Fitting an antibody to the BTB/POZ protein At4g08455

How can an antibody cover a hydrophobic patch while also accommodating the charged side chains around it? Burying nonpolar surface is usually favorable, but taking water away from a charge is costly unless a partner replaces it. This is the problem at a largely helical site on Arabidopsis thaliana BTB/POZ domain-containing protein At4g08455.

Target sequence: MRCISCREEYLPRNAGTCKECYVEAGETEEELKREIDDLKAKVAFLRLSSSLDHGTSSTSRSFTDVVLIASEDNAGSPPIPAHKSVLVSRSPVFKAMLENEMEESLSGTIKISDVSYDALRTFVYYLYTAEACLDEQMACDLLVMSEKYQVKHLKSYCERFLVTKLSPDNSLMTYAFAHQHNAKHVLDAALSQIVENMDKLTKREEYMELVEKDPRLIVEIYEAYLSKQVNTAAGGTSTSKTS

Starting antibody Fv: VH: EVQLVESGAEVKKPGSSVKVSCKASRGTFISYTISWVRQAPGQGLEWMGGIIPIFGTAKYAQKFQGRVTITADESTSTAYMELSSLRSEDTAVYYCARSPIFMWRHGFDYWGQGTTVTVSS VL: QSALTQPASVSGSLGQSVTISCTGTSSDVGGHNYVSWYQQHPGKAPNLMIYDVSKRSGVSNRFSGSKSGNTASLTISGLQAEDEADYYCSSYTDSDKWVFGGGTKLTVL

All structures and binding outcomes here come from a prediction model, not from measurement. Numbering is sequential along each chain. Antibody residues are marked heavy or light, and unmarked residues belong to the target. Each mutant is built on and compared with the template, the best design so far.

What do heavy T57->Y and light D96->K do, given that the threonine hydrogen-bonds to E209 and the aspartate lies near E205 and E206?

Prediction: The mutant ranks far worse, and the template stays. The model cannot place it reliably, so contacts cannot explain the loss or assign it to either mutation.

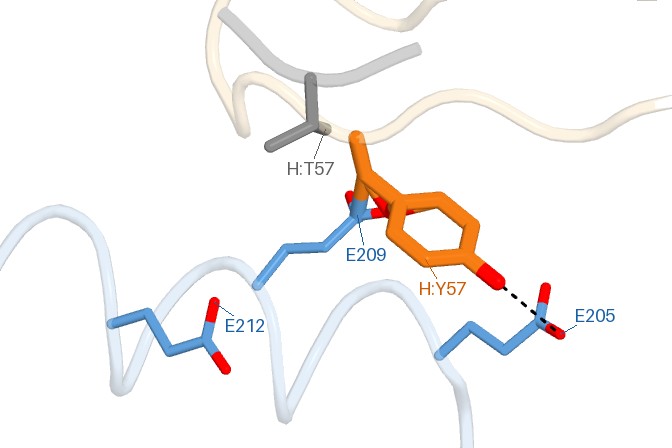
Heavy T57->Y near E205, E209 and E212, with the old side chain gray, the new orange and the target residues blue. Dashes in these pictures mark polar contacts in a single prediction; only those that persist from model to model count as bonds in the text.

How does heavy F55->V fare, replacing a CDR-H2 ring that rests against M173, E206, E209 and L210?

Prediction: Predicted binding is essentially unchanged, and the template stays. Valine retains only L210, suggesting that the ring's wider reach is dispensable.

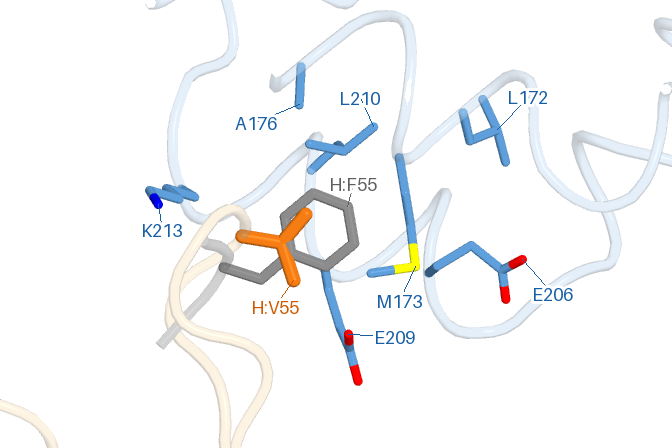
Heavy F55->V beside M173, E206, E209 and L210.

In CDR-H3, heavy R105 forms salt bridges with D169 and E206 and sits close to R204. What follows from heavy R105->N?

Prediction: Predicted affinity is much higher, and this becomes the template. Asparagine hydrogen-bonds to D169. Relief from repulsion by R204 probably outweighs the lost salt bridges.

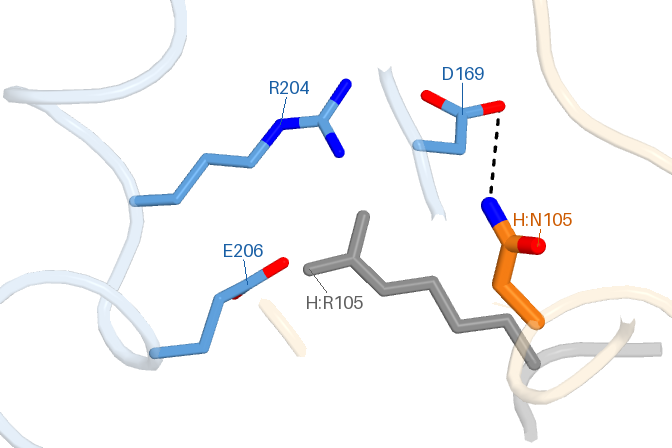
Heavy R105->N among D169, R204 and E206.

What about heavy S31->F, I54->W and K59->R together? The serine hydrogen-bonds to Q137, the isoleucine contacts A176 and F177, and the lysine grazes nearby glutamates.

Prediction: Predicted binding is reduced, and the mutations are dropped. Arginine pairs with E205, E206 and E209, and both rings contact A176, but heavy T28 loses a hydrogen bond to D141. The rings may crowd CDR-H1.

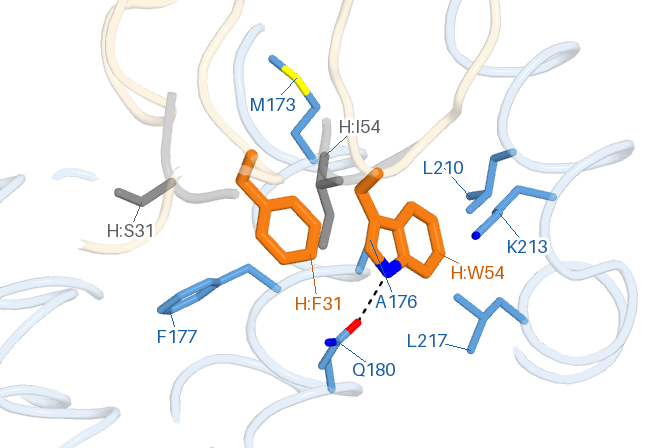
Heavy I54->W and S31->F around A176, F177, Q180 and K213.

Heavy T28 hydrogen-bonds to D141, and heavy N105 to D169. What happens with heavy T28->L and N105->K?

Prediction: Predicted affinity decreases sharply, so neither is kept. Leucine reaches C140, V144 and F177 but has no hydroxyl for D141. Lysine pairs with D169 but returns positive charge beside R204. Either could be responsible.

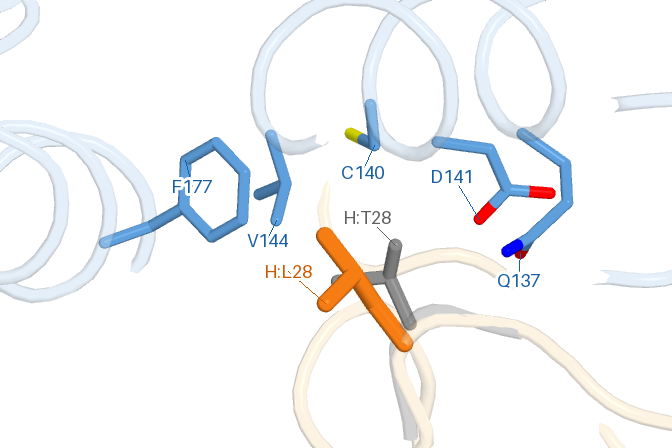
Heavy T28->L near C140, D141, V144 and F177.

How do heavy G27->I and G50->Q compare, when the first glycine only skims D114 to S116 and D141, and the second has no stable contact?

Prediction: The mutant ranks about level and is set aside. Isoleucine meets D114, V115, V144 and M145, while glutamine finds no partner. Backbone hydrogen bonds lost at heavy T28 and I54 may offset the gain.

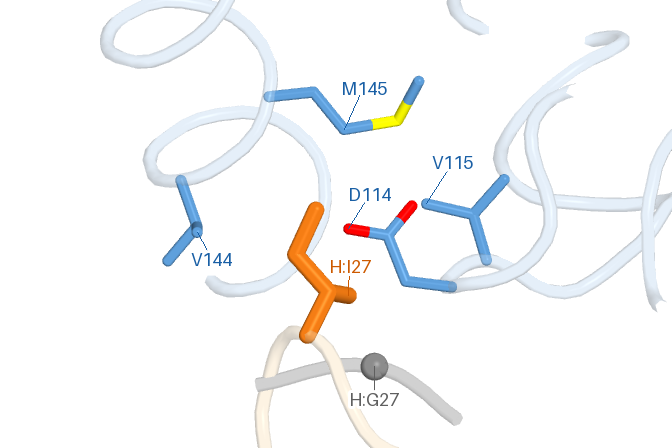
Heavy G27->I near D114, V115, V144 and M145, with the old binder overlaid on the new pose.

What comes of heavy R26->G, heavy G50->R and light D96->S? The old arginine pairs with D114, the glycine lacks a partner, and the aspartate faces E205 and E206.

Prediction: Predicted binding is improved, and all three enter the template. Heavy R50 forms salt bridges with E206 and E209, light S96 touches E205 without repulsion, and heavy G26 makes little contact. Better charge matching is a likely cause, though no mutation is tested alone.

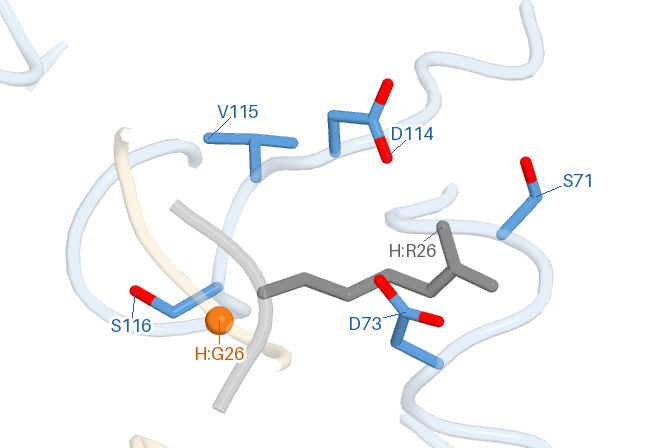
Heavy R26->G beside D114, V115 and S116.

Heavy I54 lies against A176, F177 and Q180, and its backbone hydrogen-bonds to K213. What does heavy I54->Y do?

Prediction: The predicted effect is negative, so isoleucine stays. Tyrosine keeps A176 and Q180 but loses F177 and K213. Together with the earlier tryptophan, this suggests that large rings fit poorly here.

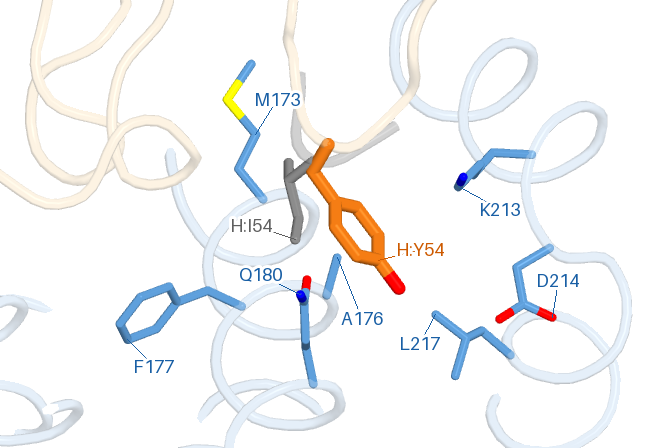
Heavy I54->Y among A176, F177, Q180 and K213.

What about heavy F55->M, where the ring now touches L172, M173, A176, E209, L210 and K213?

Prediction: Predicted affinity is about the same, and phenylalanine stays. Methionine preserves most of those contacts. As with valine, another hydrophobic side chain seems sufficient.

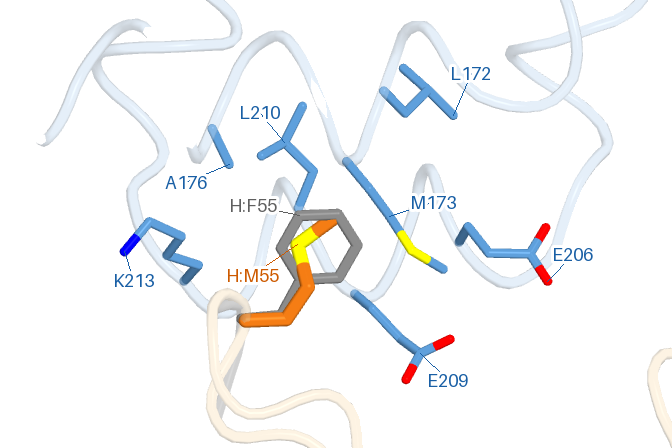
Heavy F55->M beside M173, E209, L210 and K213.

How do heavy K59->Y and W104->R fare? The lysine touches E209, while the tryptophan hydrogen-bonds to the D169 backbone and covers N170, M173 and E206.

Prediction: The pair ranks worse and is dropped. Tyrosine touches E205, and arginine only brushes K165 and S167. Losing the tryptophan's packing plausibly matters, but so might removing the lysine's charge.

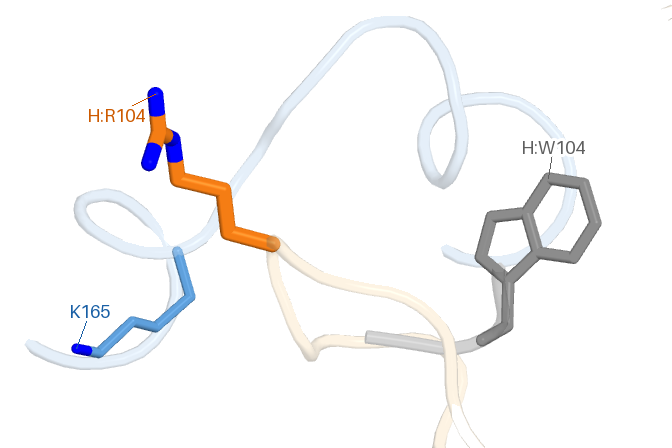
Heavy W104->R near K165, with the old binder overlaid on the new pose.

What happens with heavy K59->R and M103->Y, replacing that same lysine on E209 and a methionine that scarcely reaches E136?

Prediction: Predicted affinity increases slightly, and both join the template. Arginine forms salt bridges with E205 and E212, and tyrosine hydrogen-bonds to E136. Either may help, and the arginine's earlier loss may reflect the rings that accompanied it.

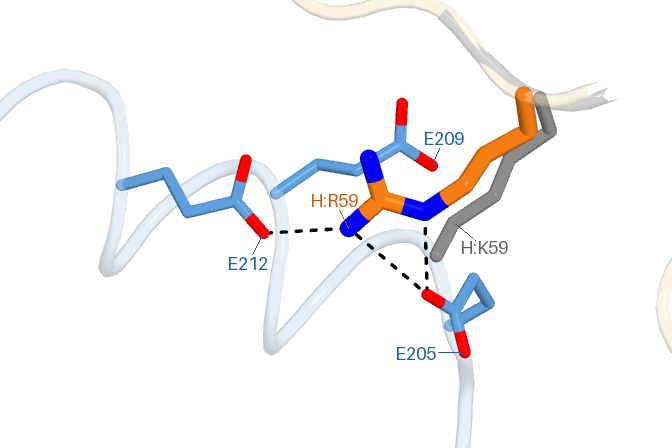
Heavy K59->R near E205, E209 and E212.

Heavy S31 hydrogen-bonds to Q137, and heavy R59 pairs with E205 and E212. What do heavy S31->N and R59->H change?

Prediction: Predicted affinity is lower, and the template stays. Asparagine contacts C140 and F177 without bonding to Q137. Histidine, mostly neutral, touches E205 without salt bridges, which may be the larger cost.

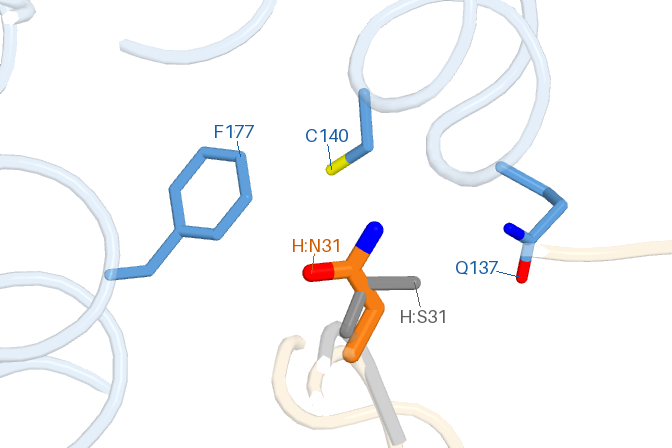
Heavy S31->N beside Q137, C140 and F177.

What about heavy G27->N, heavy R98->L and light S96->R? The glycine grazes Q137 and D141, the arginine Q137, and the serine R204 to E206.

Prediction: Predicted binding is reduced, and none is kept. Asparagine and leucine make little or no contact, while light R96 bonds to the K203 backbone and touches R204 and E205. Heavy T28 loses its hydrogen bonds to D141. That loss, or positive charge near R204, could explain the result.

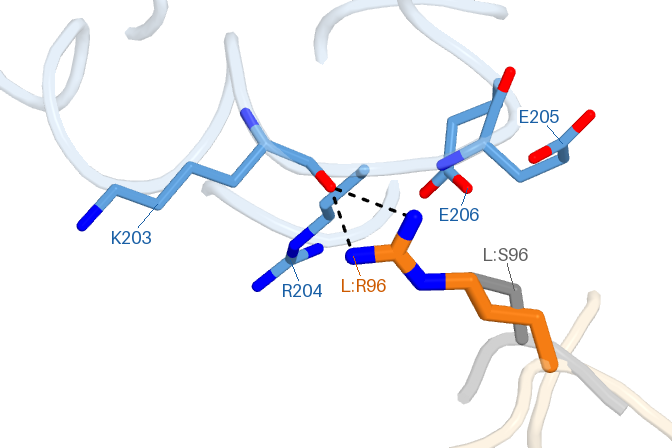
Light S96->R among K203, R204, E205 and E206.

How do heavy S31->V and R98->L fare, replacing the serine bonded to Q137 and the arginine that brushes it?

Prediction: Predicted binding is roughly unchanged, and the template stays. Valine rests on C140 and F177, and leucine has no lasting contact. Neither the serine's hydrogen bond nor this arginine appears essential.

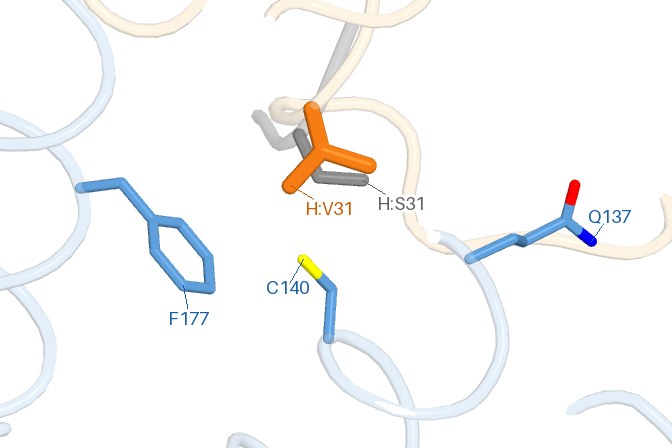
Heavy S31->V near Q137, C140 and F177.

The best design overall carries heavy R26->G, G50->R, K59->R, M103->Y and R105->N, plus light D96->S. It ranks far better than the start, with a confidently predicted interface.

Final design: VH: EVQLVESGAEVKKPGSSVKVSCKASGGTFISYTISWVRQAPGQGLEWMGRIIPIFGTARYAQKFQGRVTITADESTSTAYMELSSLRSEDTAVYYCARSPIFYWNHGFDYWGQGTTVTVSS VL: QSALTQPASVSGSLGQSVTISCTGTSSDVGGHNYVSWYQQHPGKAPNLMIYDVSKRSGVSNRFSGSKSGNTASLTISGLQAEDEADYYCSSYTDSSKWVFGGGTKLTVL

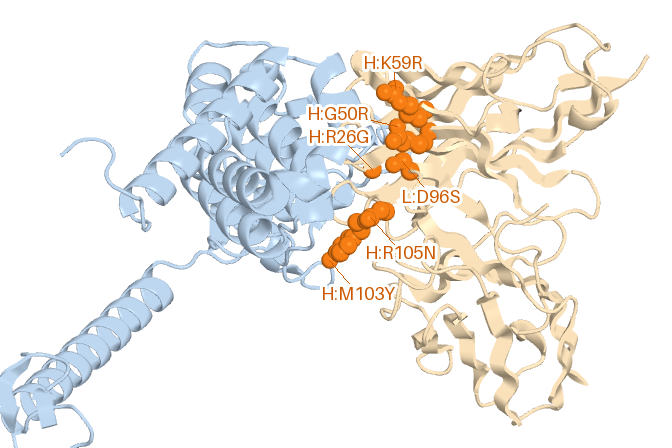
The final complex, with the target pale blue, the binder pale orange and side chains that differ from the start as orange spheres.

The predictions favor a hydrophobic center, with heavy I30, I52, I54, F55, I101 and W104 around M173 and F177, and heavy F102 against C140 and L162. Heavy position 54 prefers isoleucine to large rings, whereas heavy position 55 accepts phenylalanine, valine or methionine.

Around that center, the favored design offers arginines at heavy positions 50 and 59 to the glutamates from E205 to E212, with a small neutral residue at light position 96. Heavy T28, Y103 and N105 supply neutral hydrogen-bond donors for D141, E136 and D169. Of these polar choices, only heavy N105 is tested alone. The predictions argue most clearly against positive charge at heavy position 105, beside R204, and more tentatively against giving up heavy T28, T57 or W104.